Biochemist: The target is a UrcA family protein from an Alphaproteobacteria bacterium: MSRQLTLQATLILFLSAGPSAACDPEEMINELRAQCRDAITSAVTLIEPLKPALAAPDRNTVESKIKEATELCNSDKYSDGYTVTAKLARFIGHLEARSGIAPQL

The starting antibody Fv, with its heavy chain (HC) and light chain (LC) each numbered sequentially, is: VH: EVQLVESGGGLVQPGRSLTLSCGASGFDFHIYSMHWVRQAPGKGLEWVSGINPDGSRTGYADSVKGRFIISRDNAKNSLYLHMRSLTAEDTALYYCAKASLLNRLDSFSLDYWGQGTLVTVSS VL: QSVLTQPPSVSAAPGQKVAISCSGSTSIMSSDVLSWYQQFPGTAPKLLLYDVNKRASGIPDRFSGSKSGTSATLGITGLQTGDEAVYFCSTFDYSLYRMLFGGGTKLTVL

A model of the two together, with the target as the first chain:
């Protein structure tokens, strides 16, 4: 397979390859999965200033939701993964308010 | 199991550049802060740089600030250290280390370390 | 630059106990973000204690930690020859996104 798809996206730098090639379904799934995981990463980054103040019940909830969202993204259930991630971000906002820590935007 | 494998070390002349890589497996890399720590032969540990999960926060030791750049690619489970303007004082074994974010509620401790990649800066 | 100070070496006989100190300025030591690492020759460091006094997985309870003012202490009781290693303290400052290590303390078990 040549570097057929450097086209365009490169200059956009993309190459197309082979007869069915411009949009490989496996590559699209990898991108969707990565985007799903990136949402979790963004929510997790909000936890960093809270870590010293998290009591065990809140910590367990946060960890449980991170694991749930990650498993959904890894299983290609992206809509469900985003939903759990949004609920996690809301819970983190609640923890920020309760801890007197300014929300990160 | 958790594995961190550093690569890219070697012998370089002063003033040159080198990029270190760390491949991660056995954990969900995208949710953990990552760090580079170095150890000169016969010396103690020196923190070099750290990066948070989405890359929005980075930190550098004063000794490398302006010369080294840390980055990560969460899709490839990879951590990088781009080192420029190397001097003999940068000669060390460079470790990739994982911060523990979720379990045991650690406070940014480094719970897993790689075996290191050796950088030797010599003329 | 900021410094965590440890004694260069300590020693004691098997079965005895030792304390390894780690001190710094008030700003460096103001939080409970403090860890201890153990390093045997030729190996990577290993997390021993985190958050001052909590043991990492698999670390026996003869390792303990405390902190008072600007000084932290790693305590080891029931010393074994296998405890001979270099011990490092470490802090992290989230505000500066900066980690510091102490200079390390070599423990010799005589």
């Amino acid at each position: 397979m040549s570097r057929q798809l450097t086209l365009q996206a490169t200059l956009i730098l993309f190459l197309s390859a082979g007869p069915s090639a411009a949009c490989d379904p496996e590559e699209m799934i990898n991108e969707l999965r990565a985007q799903c995981r990136d949402a979790i990463t963004s929510a997790v980054t909000l936890i960093e200033p809270l870590k010293p103040a998290l009591a065990a019940p809140d910590r367990n909830t946060v960890e449980s939701k991170i694991k749930e969202a990650t498993e959904l993204c890894n299983s290609d259930k992206y809509s469900d993964g985003y939903t759990v991630t949004a609920k996690l971000a809301r819970f983190i906002g609640h923890l920020e308010a309760r801890s007197g820590i300014a929300p990160q935007l | 199991e958790v594995q961190l494998v550093e690569s890219g070390g070697g012998l370089v002349q002063p003033g040159r550049s080198l990029t270190l890589s760390c491949g991660a497996s056995g954990f969900d890399f995208h949710i953990y802060s990552m760090h580079w720590v170095r150890q000169a032969p016969g010396k103690g540990l020196e923190w070099v740089s750290g990066i948070n999960p989405d890359g929005s926060r980075t930190g550098y030791a004063d000794s490398v600030k302006g010369r080294f750049i840390i980055s990560r690619d969460n899709a490839k489970n990879s951590l990088y250290l781009h080192m420029r303007s190397l001097t003999a004082e940068d000669t060390a074994l460079y470790y990739c280390a994982k911060a523990s974010l979720l379990n045991r509620l650690d406070s940014f401790s480094l719970d897993y370390w790689g075996q290191g990649t050796l950088v030797t800066v010599s003329s | 630059q900021s410094v965590l100070t440890q004694p260069p070496s300590v020693s004691a006989a098997p079965g005895q106990k030792v304390a390894i100190s780690c001190s710094g300025s008030t700003s460096i030591m103001s939080s409970d973000v403090l860890s201890w690492y153990q390093q045997f020759p030729g190996t990577a460091p290993k997390l021993l204690l985190y958050d001052v006094n909590k043991r990492a997985s698999g670390i026996p309870d003869r390792f303990s930690g405390s902190k008072s003012g600007t000084s932290a202490t790693l305590g080891i009781t029931g010393l074994q020859t296998g405890d001979e290693a270099v011990y490092f303290c470490s802090t992290f400052d989230y505000s500066l996104y900066r980690m510091l290590f102490g200079g390390g303390t070599k423990l010799t078990v005589l």

Structural biologist: Every structure and binding effect here is computed rather than measured.

Biochemist: In the first trial, how does the HC S109->D substitution alter the interaction with the target?

Structural biologist: The predicted interaction is diminished. HC S109, in CDR-H3, has no consistent target contact, and with aspartate there the binder cannot be placed reliably. The added charge might disturb the loop, but no lost serine contact explains the result. The starting design remains our reference, the best design so far.

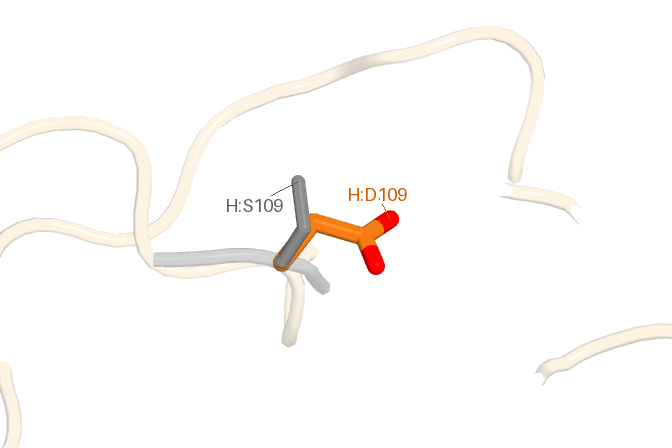
HC S109->D has no target residue near enough to draw; close-ups show the old side chain in gray, the new one in orange and target residues in blue. Throughout, dashed lines are the polar contacts of just the one model drawn; the description keeps to bonds found in a majority of the models.

Biochemist: Would you expect HC L105->F to help this binder engage the target?

Structural biologist: No, modelled engagement seems unaffected. This CDR-H3 leucine rests against target L54 and R59, while phenylalanine keeps only the R59 contact. The larger aromatic side chain brings no evident advantage, so leucine stays.

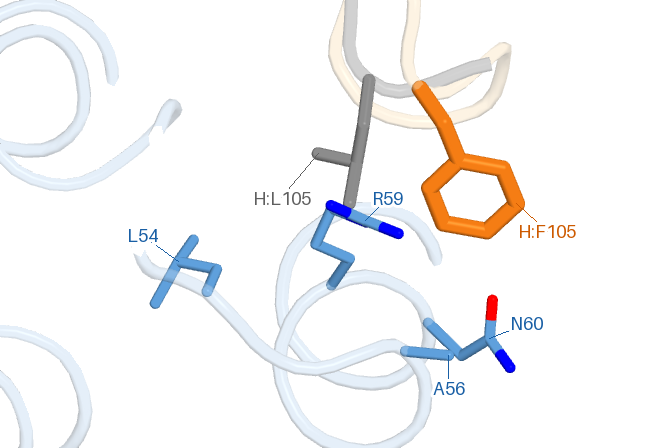
HC L105->F is shown with target L54, A56, R59 and N60.

Biochemist: Can a variant combining HC P53->D and HC L105->F out-bind the reference?

Structural biologist: No, it is predicted to fall far short. HC P53, in CDR-H2, grazes target T41, V44, T45 and E48, and HC L105 meets target L54 and R59. The variant has no dependable binding geometry. Since phenylalanine alone is neutral, suspicion falls on aspartate, which removes proline's rigidity and brings negative charge near target E48, though a joint effect is possible. Neither substitution is kept.

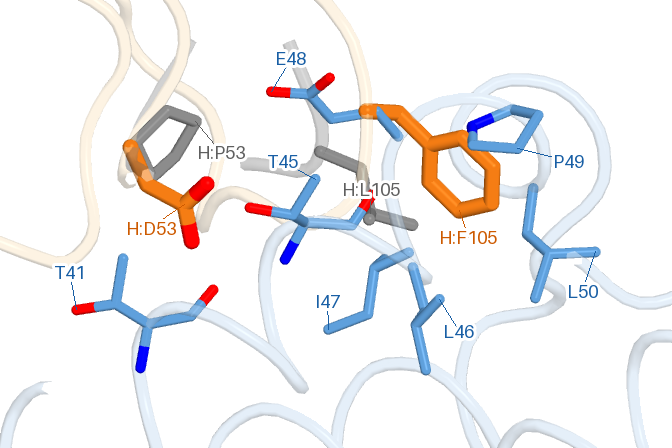
The HC P53->D and HC L105->F variant is overlaid on the earlier pose, with target residues including T41, T45 and E48.

Biochemist: Is HC S33->T a gain, a loss or neutral for binding?

Structural biologist: Neutral, by prediction. Serine and threonine at this CDR-H1 position both hydrogen-bond to target E48, as their shared hydroxyl would suggest. Elsewhere, HC L101 picks up contact with target I66 and HC S107 with target K51, without a net benefit. The reference stands.

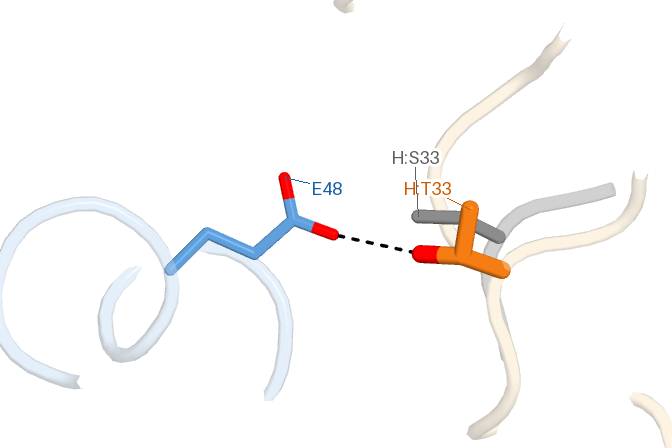
HC S33->T is shown beside target E48.

Biochemist: How do HC L101->M and HC L102->E together alter the interaction?

Structural biologist: The computed interaction is weakened. In CDR-H3, HC L101 lightly touches target V44, and HC L102 brushes target R59, E63 and I66. The variant's placement is uncertain. Glutamate may sit poorly beside the target's acidic E63 and nonpolar I66, but this trial cannot separate the two substitutions. Both leucines stay.

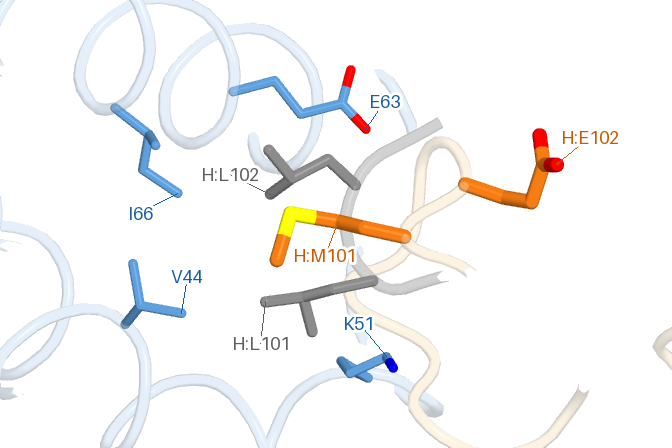
HC L101->M and HC L102->E are overlaid on the earlier pose, with target V44, K51, E63 and I66.

Biochemist: Should HC D28->F help the binder engage?

Structural biologist: No, it is expected to hinder engagement. Both side chains at this CDR-H1 position lie against target T70, and the variant even adds contact between HC H30 and that threonine. The contacts don't explain the loss, although a large hydrophobic ring may suit this polar patch poorly. Aspartate is retained.

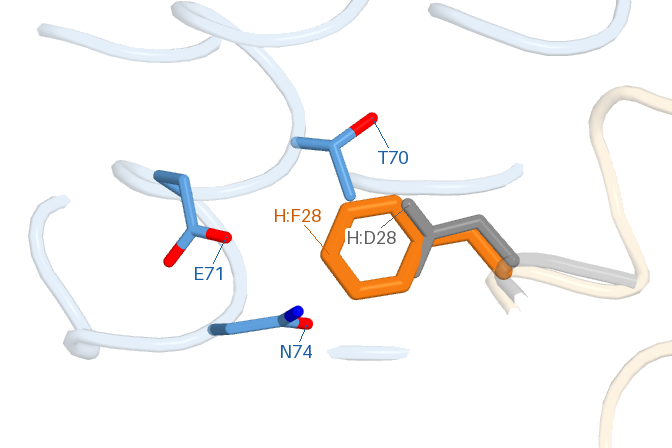
HC D28->F is shown with target T70, E71 and N74.

Biochemist: Can the HC R104->S variant out-bind the reference?

Structural biologist: Yes, the prediction is that it can. Arginine at this CDR-H3 position only skims target E63, despite their opposite charges, and serine does the same. With no new contact to credit, my inference is that a small side chain lets the loop settle more easily. This variant becomes the reference.

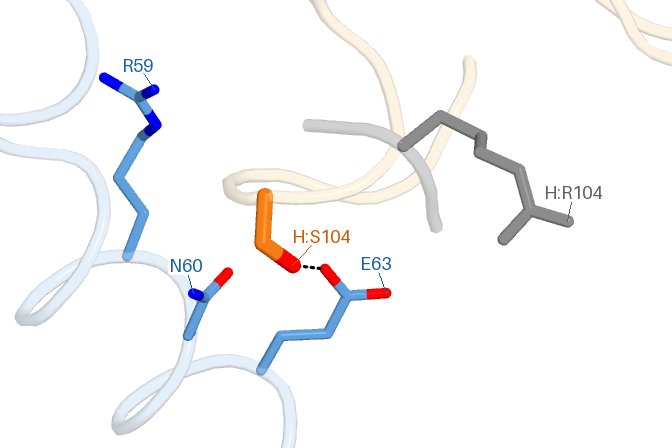
HC R104->S is shown with target R59, N60 and E63.

Biochemist: How would you label HC D54->Y with HC N103->Q: gain, loss or neutral?

Structural biologist: A predicted loss. In the current reference, HC D54 of CDR-H2 sits against target T45, hydrogen-bonding to it through both backbone and side chain. Tyrosine keeps the packing and backbone bond and reaches target T41, but gives up the other hydrogen bond. In CDR-H3, HC N103 leans on target R59, whereas glutamine instead makes a backbone hydrogen bond with target E63. Either change could be responsible, and neither is carried forward.

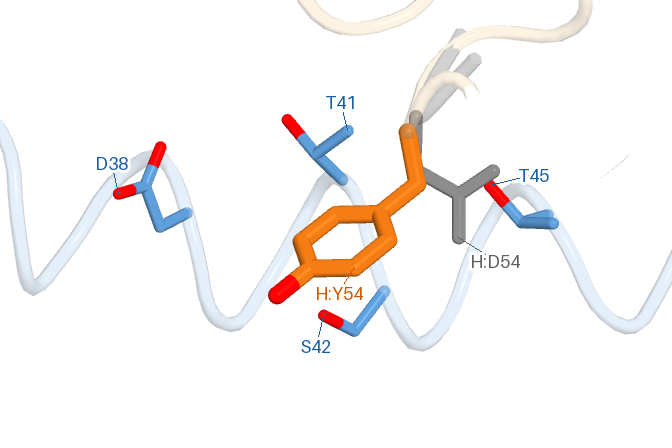
HC D54->Y is shown with target D38, T41, S42 and T45.

Biochemist: What does pairing HC S33->T with LC K54->R do to the interaction?

Structural biologist: It leaves the modelled interaction essentially unaltered. Threonine again preserves the hydrogen bond to target E48. LC K54, in CDR-L2, holds a positive charge near the similarly charged target R59, while its arginine replacement has no persistent target contact. Any relief of repulsion yields no clear benefit, so the reference is unchanged.

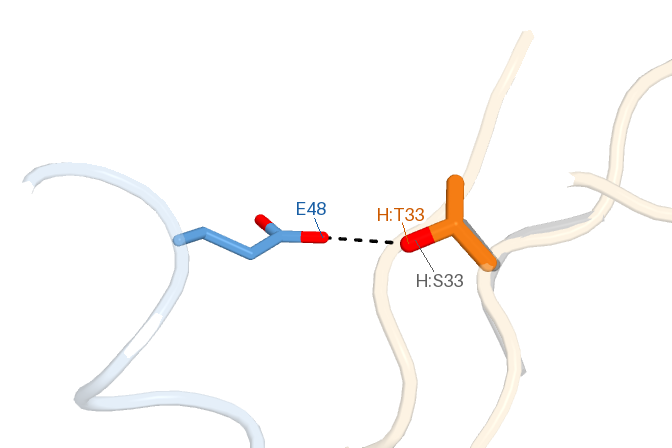
HC S33->T appears next to target E48.

Biochemist: Would you expect HC S109->D to help now that the reference carries HC S104?

Structural biologist: No, it is again predicted to hinder engagement. Neither serine nor aspartate makes lasting contact with the target, and HC L102 actually gains packing against target V62. The cost is presumably indirect, and the substitution is set aside in this trial.

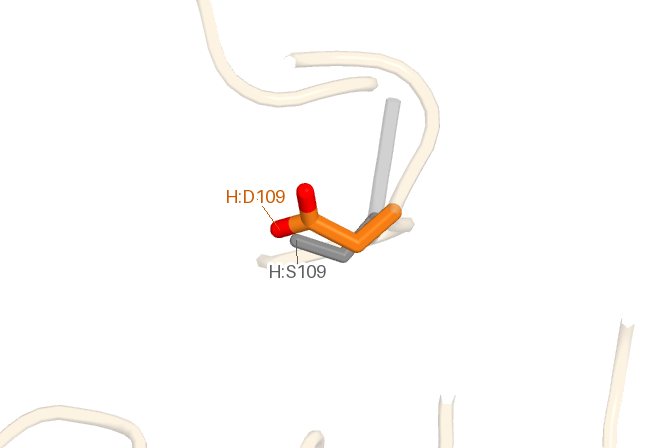
HC S109->D is shown with no target residue close enough to draw.

Biochemist: Can HC L105->P out-bind the reference?

Structural biologist: Yes, as modelled, it can. In this reference the leucine lies against target E63. Proline gives that up and only grazes target R59, while HC L102 gains contact with target V62. That same contact appears in the previous trial's losing variant, so it is hardly a full explanation. Proline restricts the backbone and may favor a useful CDR-H3 shape. It joins HC S104 in the new reference.

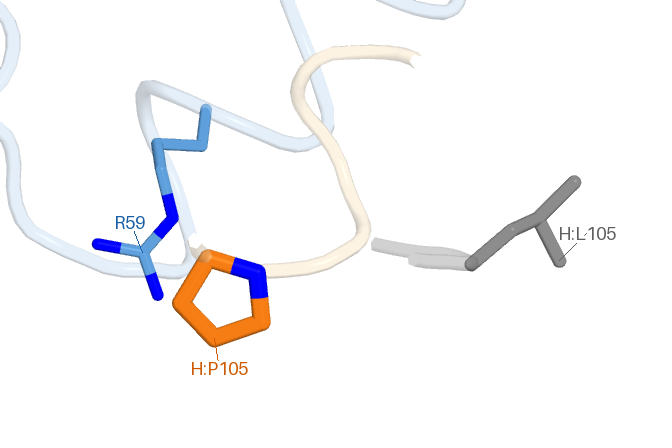
HC L105->P is shown with target R59.

Biochemist: Gain, loss or neutral for LC Y97->W?

Structural biologist: Neutral in the prediction. This CDR-L3 position has only marginal contact with target E48 with either aromatic residue, so the larger ring seems to find nothing more to hold. Tyrosine stays.

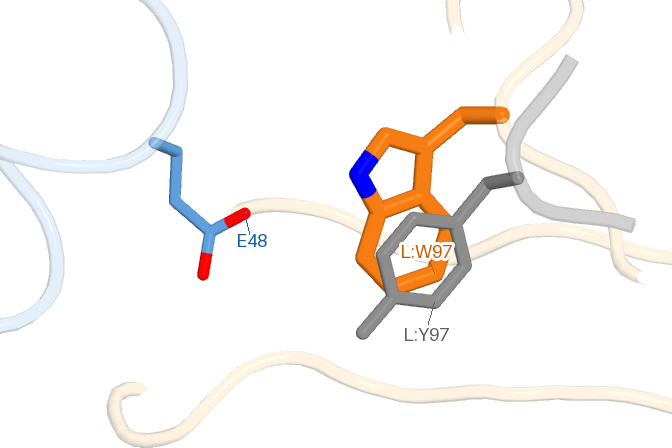
LC Y97->W is shown with target E48.

Biochemist: How does combining HC F108->E with HC S109->D alter the interaction?

Structural biologist: The predicted interaction is enhanced. HC position 108 just brushes target K51 before and after, and HC position 109 still has no regular partner. Elsewhere, HC N52 gains packing and a hydrogen bond with target E48. HC L102 gains target E63 and loses target I47, while HC N103 loses its packing against target E63.

Glutamate may complement the nearby lysine's charge, or the pair may reposition the loop. HC S109->D alone is unfavorable in earlier backgrounds, but HC F108->E never appears alone, so the credit belongs to the pair. Both enter the reference.

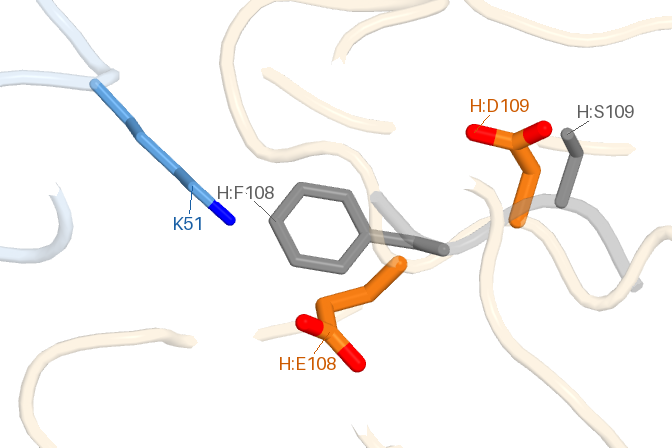
HC F108->E and HC S109->D are shown with target K51.

Biochemist: Would HC S104->N help the binder engage?

Structural biologist: No, engagement is expected to suffer. Serine lightly touches target R59, whereas asparagine holds no steady contact. Losing so faint a contact seems a thin explanation, and the loop may simply prefer the smaller residue. Serine remains.

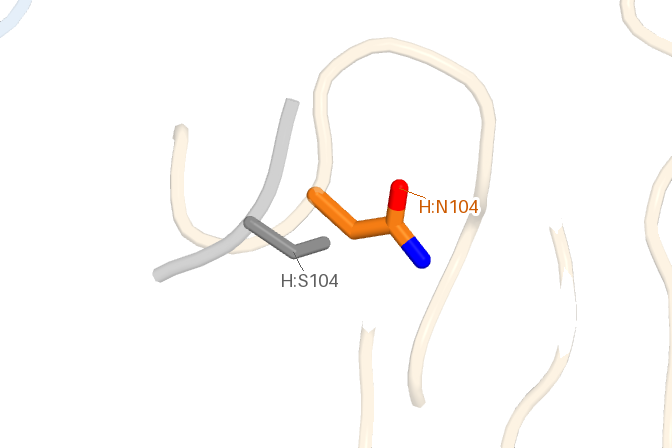
HC S104->N is shown with no target residue within drawing distance.

Biochemist: Can the HC S104->W variant out-bind the reference?

Structural biologist: No, its computed binding falls far short. In place of serine's light touch on target R59, there is no trustworthy arrangement of the complex. The bulky ring may crowd the loop or the interface, which fits arginine and asparagine also faring worse than serine. The reference holds.

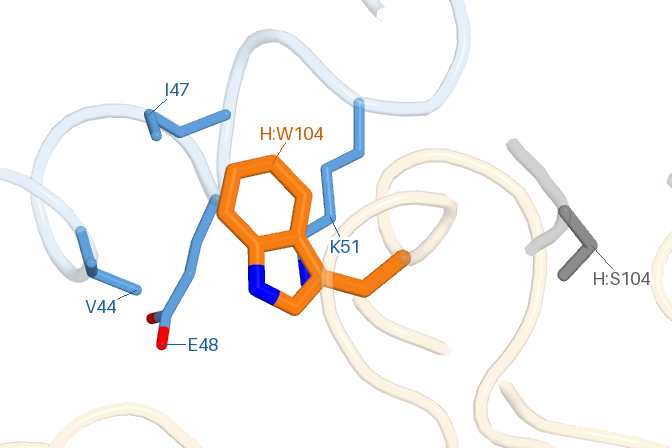
HC S104->W is overlaid on the earlier pose, with target V44, I47, E48 and K51.

Biochemist: Which design is best overall?

Structural biologist: The one carrying HC R104->S, L105->P, F108->E and S109->D, all in CDR-H3. It is predicted to bind far better than the start, with moderate confidence in its modelled interface. Its sequence is: VH: EVQLVESGGGLVQPGRSLTLSCGASGFDFHIYSMHWVRQAPGKGLEWVSGINPDGSRTGYADSVKGRFIISRDNAKNSLYLHMRSLTAEDTALYYCAKASLLNSPDSEDLDYWGQGTLVTVSS VL: QSVLTQPPSVSAAPGQKVAISCSGSTSIMSSDVLSWYQQFPGTAPKLLLYDVNKRASGIPDRFSGSKSGTSATLGITGLQTGDEAVYFCSTFDYSLYRMLFGGGTKLTVL

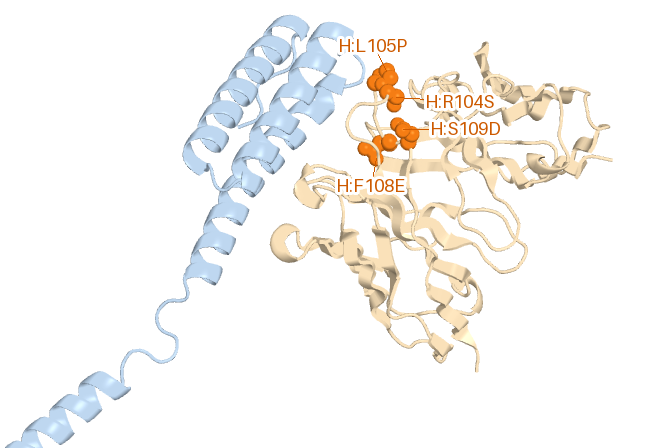
The whole final complex shows the target in pale blue, the binder in pale orange and the side chains that differ from the start as orange spheres.

Biochemist: What does this target want from a binder?

Structural biologist: The predictions favor nonpolar packing against its helices, supported by hydrogen bonds. HC I31, P53 and L101 together cover target V44 and I66, while HC L102 lies against target K51, R59, V62 and E63. Polar groups suit the surrounding positions: HC D28 rests on target T70 and bonds to target N74, HC D54 bonds to target T45, and HC N52 and LC Y94 bond to target E48. HC H30 adds packing against target R37 and a backbone hydrogen bond with target T41.

The predicted gains come from CDR-H3 positions that hardly touch the target, suggesting that loop shape matters. Favored there are a small serine at HC 104, proline at HC 105 and the acidic pair at HC 108 and 109. The predictions argue against larger residues at HC 104, phenylalanine at HC 28 and aspartate at HC 109 on its own. More tentatively, since they appear only in combinations, they discourage acidic residues at HC 53 or 102 and tyrosine at HC 54.